# Changing an antibody Fv against a bacterial DUF2007 protein

The target is a bacterial DUF2007 domain-containing protein.

Target sequence: MENFERIIKLENEIEAQLVGSILEERGIPHFIRTFHDTAYDGLIQVVEGWGEVLAPSEYKDTIISIVEDVRQNRDEN

Starting Fv, numbered sequentially along each chain: VH: QVQLVQSGAEVQKPGASVKVSCKASGYTFTKRIINWVRQATGQGLEWMGWMNPENGQTGYAQKFQGRVTLTRNTSISTAYMELTSLRSEDTAVYYCATENGGLPGGSLAAYYWGQGTLVTVSS VL: DIQLTQSPSSLSASVGDSVTITCRASQGTNDDFAWYQQRPGKVPEVLIYAASYLQSGVPSRFSGSGSGTDFTLTISSLQPEDVATYYCQKSEGLILTFGQGTRLEIK

The two are predicted to dock like this:
Amino acid sequence: MENFERIIKLENEIEAQLVGSILEERGIPHFIRTFHDTAYDGLIQVVEGWGEVLAPSEYKDTIISIVEDVRQNRDEN
Amino acid sequence: QVQLVQSGAEVQKPGASVKVSCKASGYTFTKRIINWVRQATGQGLEWMGWMNPENGQTGYAQKFQGRVTLTRNTSISTAYMELTSLRSEDTAVYYCATENGGLPGGSLAAYYWGQGTLVTVSS
Amino acid sequence: DIQLTQSPSSLSASVGDSVTITCRASQGTNDDFAWYQQRPGKVPEVLIYAASYLQSGVPSRFSGSGSGTDFTLTISSLQPEDVATYYCQKSEGLILTFGQGTRLEIK
């Protein structure tokens, strides 16, 4: 069975939505966790980022490139 | 508040199949992995697999590969575990559980647990 | 695959005692490690996550420690309501592994 590993942390909700849409469109297996949405049980989100991408290791470089492209386009605007 | 509510107890014969449901509430169903874990009477916890409700992707423990199928229906926030070719050794309480992304370090621990579903397999 | 060896398999102690349960992972890849309490007839409940973080509402007499391959749950000042089976669990990506459990009884 192929295991998902932690690939890269995400900085905010908008980044997570854009990255998630690209990964889905390309058919890349992934799981995006958001630490922000989990405050319902009274826990304060203790943060090492807003969220993260998990995926099979064979997609690691591709996913990092996608995230970096999303960040570069945001910064150029 | 997060709740996982499972279907009721099942009695099955060897060779049959069982499908247990797990209805989630109190969180965005598609945003958290669902794990399935079983426990035979007087025995320990045994992980069966994970399912990502967003896209239906799964991973199965090798012991159950080929016999277990994890699915979901996102419109009713419900996960399912189906186990086929049942044997008496499959008699156990079956749990669904989900992670909590708000934990320090991004822990993926099985955090919220359903109440369990007893499946009895007897000839 | 990661294997967890939990020790002891059972123990019996008196109210007020300090008890220690250990869990050793076959590989030390991360500290995503949890401890669960399962009282008789109840579902498992998390006590400790990420090796040492105490779950909200769990009494401070419970503590977790360790890193790498060796992890410990300590119950100081044991109380009658602590009768339960305790499980360790390690997360490796999306794969979960449980220890075999430690049954705690009160003399």

All structures and binding effects here, however plausible, are computed rather than measured.

## Variant 1

Problem: VH Asn55, in CDR-H2, hydrogen-bonds to the backbone of target His30. What does N55K do?

Solution: Predicted affinity rises, making this the current lead. Lys55 rests against target His30 and forms a salt bridge with target Glu24, which probably outweighs the lost hydrogen bond.

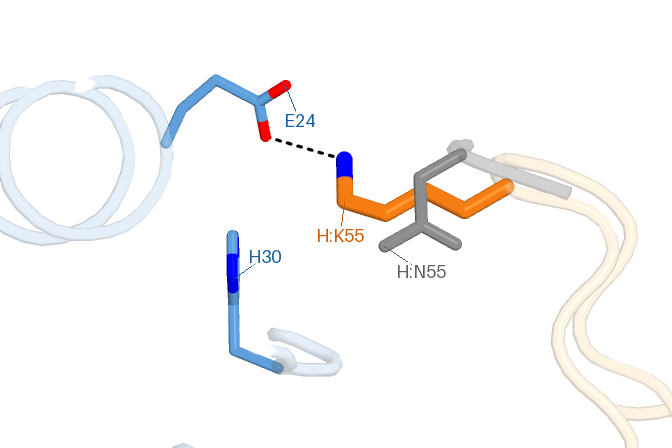
VH N55K with target Glu24 and His30: old side chain gray, new orange, target residues blue. Dashes in these pictures mark polar contacts in a single prediction; the discussion ignores those that don't recur across predictions.

## Variant 2

Problem: VL Asp32, in CDR-L1, forms a salt bridge with target Arg6, while framework VL Tyr49 grazes target Gln45. How does D32K/Y49F fare?

Solution: It scores far below the current lead. The Fv docks differently, with Lys32 pairing with target Glu13 and Phe49 against target Gln17 and Leu18. Charge reversal beside Arg6 may be responsible, though neither change is isolated.

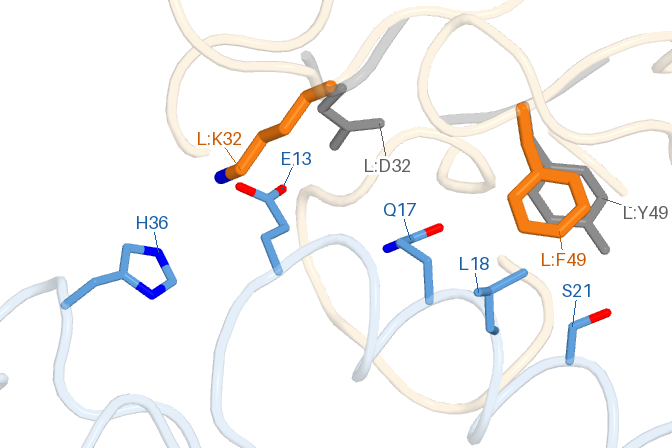
VL D32K/Y49F with target Glu13, Gln17 and Leu18, the old binder overlaid on the new pose.

## Variant 3

Problem: What if VL D32W replaces the acidic partner of target Arg6 with an aromatic ring?

Solution: Predicted affinity falls. Trp32 lies against target Val46 and Glu48 in a shifted pose. VL Asp31 takes over the salt bridge, but the VH backbone loses hydrogen bonds to Arg6, suggesting that Asp32 helps position the Fv.

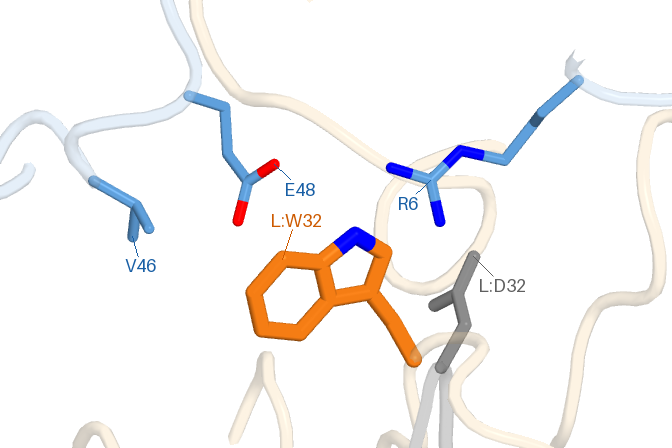
VL D32W with target Arg6, Val46 and Glu48.

## Variant 4

Problem: In CDR-H3, VH Asn100 brushes target Arg33. The backbones of VH Gly106 and Ser107 hydrogen-bond to that arginine, and Gly106 also to target Arg6. What follows from N100H/G106P/S107R?

Solution: The combination is expected to reduce affinity sharply, and no reliable pose emerges. Proline might distort the loop, or the added arginine might repel the target's two.

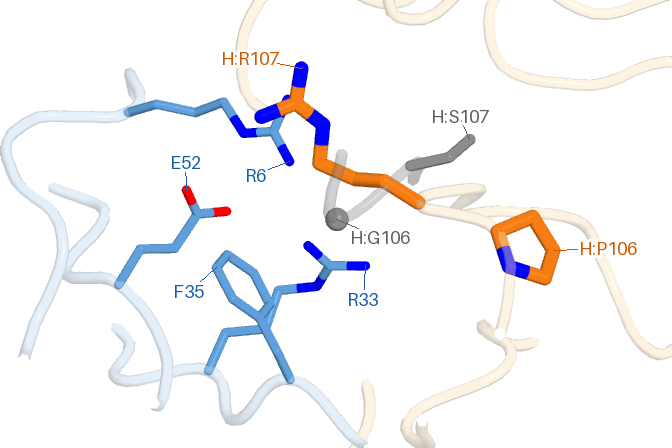
VH G106P/S107R overlaid on the earlier pose, with target Arg6, Arg33 and Phe35.

## Variant 5

Problem: The VH Gly102 backbone hydrogen-bonds to target Thr38, and VL Ile95, in CDR-L3, touches target Asn3. How does VH G102R with VL I95R compare?

Solution: It underperforms in silico. Arg102 leans on target Asp37 without a salt bridge, and Arg95 still touches Asn3. VH Gly105 loses its hydrogen bond to target Arg6, perhaps reflecting a disturbed loop.

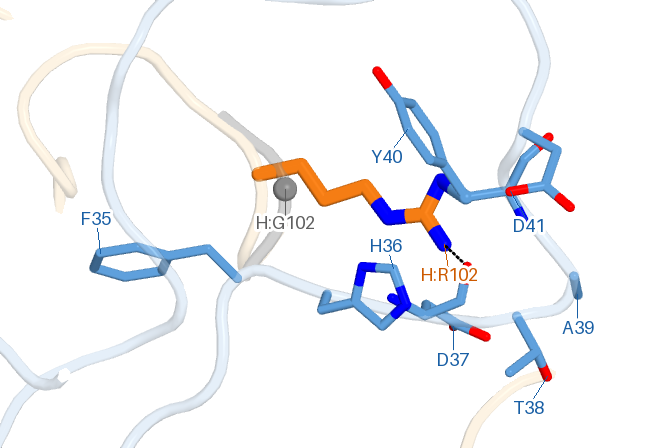
VH G102R with target Asp37, Thr38 and their neighbours.

## Variant 6

Problem: VH Pro104 contacts target Gln45, between the glycines that bond to target Thr38, Arg6 and Arg33. What does VH G102S/P104I/G106T do?

Solution: Predicted affinity falls steeply. Thr106 keeps both arginine bonds and meets target Phe35, but Ser102 and Ile104 only skim the target. Their weakened contacts, or the loss of proline's rigidity, may explain the drop.

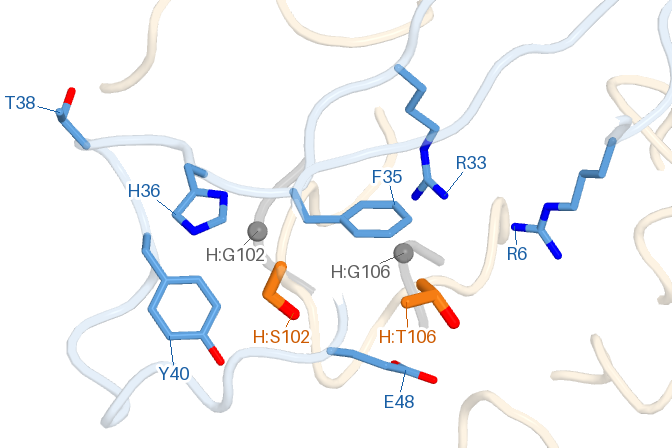
VH G102S/G106T with target Arg6, Arg33, Phe35 and Thr38.

## Variant 7

Problem: VH Ile33 (CDR-H1) sits against target Phe31, VH Gln57 (CDR-H2) against target Phe4, and VL Tyr49 grazes target Gln45. What about VH I33W/Q57L with VL Y49N?

Solution: This variant scores far below the current lead and cannot be placed reliably on the target. Tryptophan may be too bulky beside Phe31, but no contacts are available to confirm that.

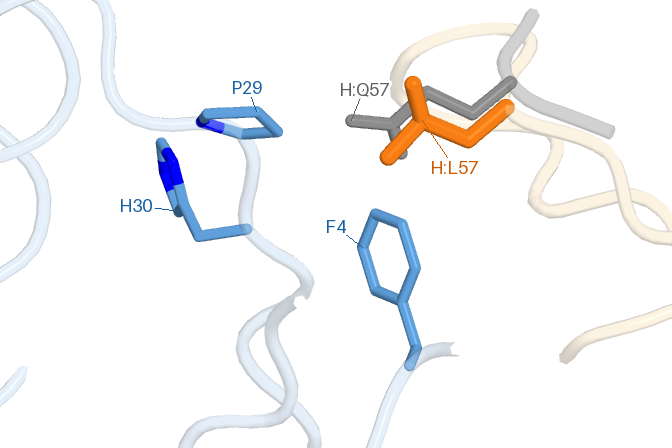
VH Q57L overlaid on the earlier pose, with target Phe4, Pro29 and His30.

## Variant 8

Problem: VH Gly106 holds target Arg6 and Arg33 through its backbone. What happens when G106E adds a negative charge?

Solution: The change is expected to reduce affinity. Glu106 keeps those bonds and gains a salt bridge with target Lys9, but the pose shifts and VH Gly102 and Gly105 lose their hydrogen bonds to the target. The new ion pair apparently cannot repay the rearrangement.

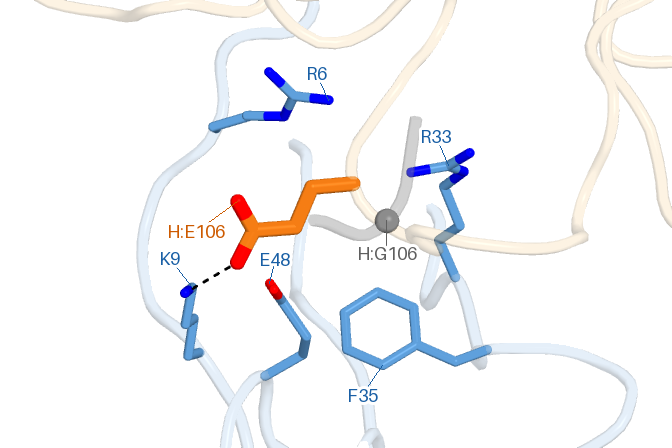
VH G106E with target Arg6, Lys9 and Arg33.

## Variant 9

Problem: VH Leu108, in CDR-H3, lies against target Arg33. How does L108P fare?

Solution: Predicted affinity falls. Pro108 makes no lasting contact, the pose shifts, and VH Gly106 lets go of both target arginines. Proline probably removes useful packing while bending the neighbouring backbone.

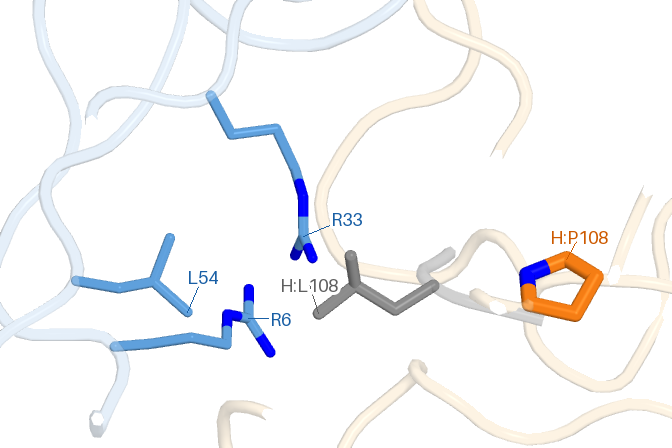
VH L108P with target Arg6, Arg33 and Leu54.

## Variant 10

Problem: VH Gly102 bonds to target Thr38 and VH Leu108 touches target Arg33, while VL Tyr53, in CDR-L2, has no stable contact. What does VH G102S/L108I with VL Y53L do?

Solution: It scores below the current lead. Ile108 still touches Arg33, but the pose shifts and neither Ser102 nor Leu53 engages the target. Isoleucine's branching near the backbone may unsettle the loop, though the cause is not isolated.

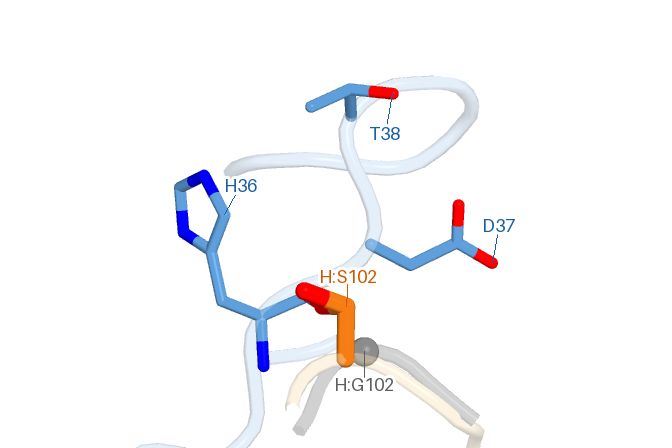
VH G102S with target His36, Asp37 and Thr38.

## Variant 11

Problem: VH Gly106 and Leu108 meet the target's arginines. VL Leu94 pairs backbones with target Phe4 and nestles against target Phe4 and Leu54. What comes of VH G106L/L108M with VL L94P?

Solution: It underperforms badly in silico. Leu106 keeps its backbone bonds and Met108 touches target Arg33 and Leu54, but the pose shifts. Pro94 still touches Phe4 but loses the backbone bond, plausibly because proline lacks an amide hydrogen.

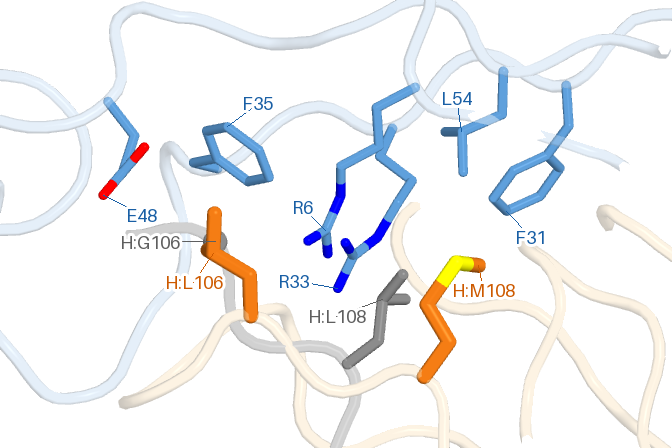
VH G106L/L108M with target Arg6, Arg33 and Leu54.

## Variant 12

Problem: VH Gly101 lightly contacts target Arg33, Thr34 and Phe35, while VH Gly106 bonds to both target arginines. How does G101P/G106H compare?

Solution: The pair is expected to enhance affinity and joins N55K in the current lead. Both new rings settle against target Phe35, and His106 retains the arginine bonds. This packing, perhaps helped by a stiffer loop, seems to outweigh hydrogen bonds lost at VH Gly102 and Gly105.

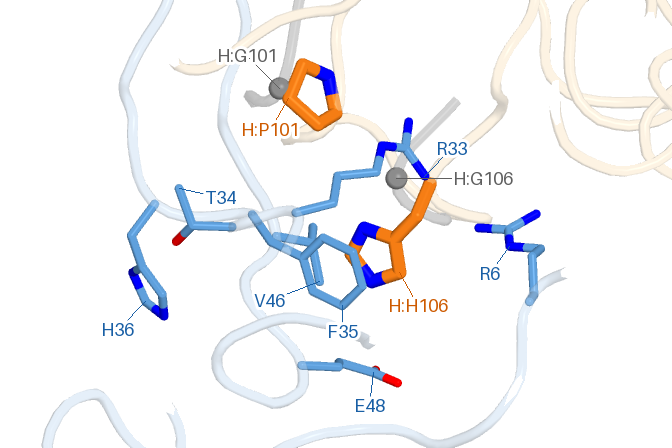
VH G101P/G106H with target Arg6, Arg33 and Phe35.

## Variant 13

Problem: VH Gly102 now only brushes target Phe35 and Val46. What does G102S do alone?

Solution: Predicted affinity is about unchanged, so the current lead keeps glycine. Ser102 hydrogen-bonds to target Thr38, a gain possibly offset by giving up bonds to water.

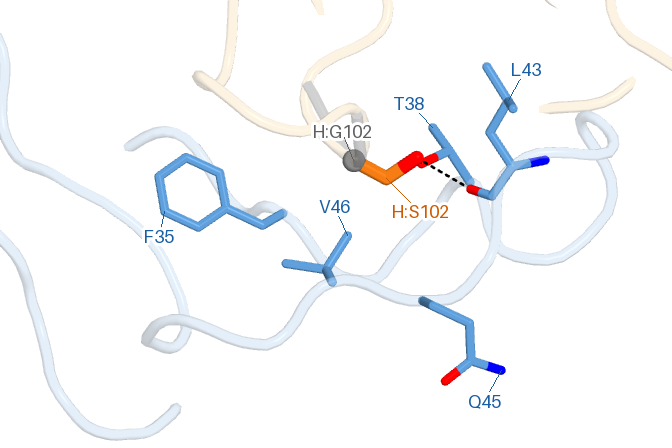
VH G102S with target Phe35, Thr38 and Val46.

## Variant 14

Problem: VH Gly59 (CDR-H2) grazes target Met1, VL Ile95 touches target Met1 and Asn3, and VL Phe33 (CDR-L1) has no stable target contact. What about VH G59H with VL F33L/I95R?

Solution: Predicted affinity falls sharply. His59 and Arg95 hardly reach the target's N-terminus, Leu33 stays out of contact, and VH Thr28 loses its hydrogen bonds to target Asp37. The smaller leucine might alter loop support, but the contacts leave the cause open.

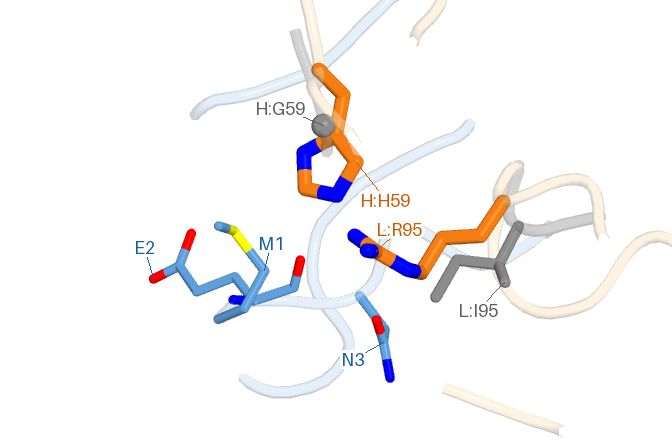
VH G59H and VL I95R with target Met1, Glu2 and Asn3.

## Variant 15

Problem: VH Gly59 and VL Ile95 face the target's N-terminus, while VL Tyr53 makes no lasting contact. What about VH G59H with VL Y53N/I95R?

Solution: It outperforms the current lead in silico and replaces it. His59 hydrogen-bonds to the backbone of target Met1 and Asn3 and presses against target Glu2 and Asn3. VH Trp50 and the Arg95 backbone also bond to Asn3, while Asn53 remains disengaged. This polar network probably supplies the gain. The contrast with variant 14 could reflect keeping VL Phe33, adding VL Asn53, or both.

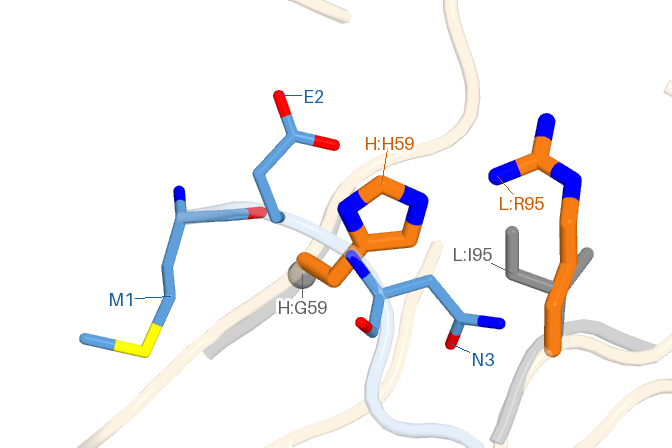
VH G59H and VL I95R with target Met1, Glu2 and Asn3.

## What this target wants

The best design is variant 15, carrying VH N55K/G59H/G101P/G106H and VL Y53N/I95R. Its predicted affinity is far above the starting design's, and its interface is modelled with confidence.

Final sequence: VH: QVQLVQSGAEVQKPGASVKVSCKASGYTFTKRIINWVRQATGQGLEWMGWMNPEKGQTHYAQKFQGRVTLTRNTSISTAYMELTSLRSEDTAVYYCATENPGLPGHSLAAYYWGQGTLVTVSS VL: DIQLTQSPSSLSASVGDSVTITCRASQGTNDDFAWYQQRPGKVPEVLIYAASNLQSGVPSRFSGSGSGTDFTLTISSLQPEDVATYYCQKSEGLRLTFGQGTRLEIK

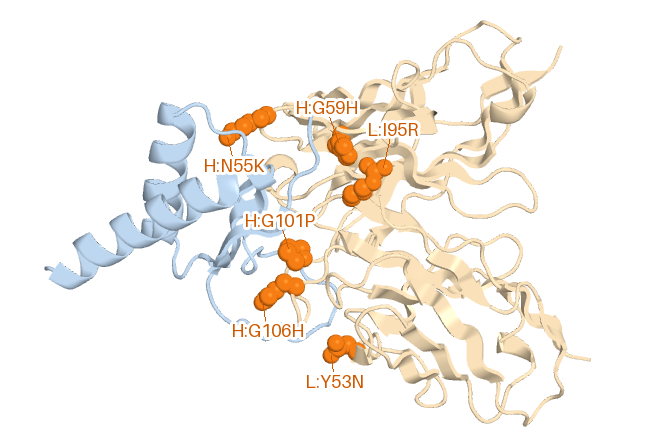
The final complex, target pale blue and binder pale orange, with changed side chains as orange spheres.

The predictions favor a binder that surrounds target Arg6 and Arg33. Acids at VL 32 and VH 99 supply salt bridges, the backbone at VH 106 and 107 supplies hydrogen bonds, and leucine at VH 108 lies against both arginines. Next to them, target Phe35 suits the paired rings of VH Pro101 and His106.

Target Phe4 and Phe31 take hydrophobic partners, notably VH Ile33, VH Trp50 and VL Leu94. The target's N-terminus takes hydrogen bonds from VH His59, VH Trp50 and the CDR-L3 backbone. Target Glu24 and Asp37 pair with the positive charges of VH Lys55 and Arg32, respectively. Of the retained changes, only N55K shows its predicted benefit in isolation.

The predictions disfavor losing the acid at VL 32, or placing glutamate at VH 106 or proline at VH 108. Tryptophan at VH 33, proline at VL 94 and leucine at VL 33 are suspect, though seen only in combinations. Every variant that shifts the pose scores lower, even with a new salt bridge, so the favored approach is to add contacts around the existing pose.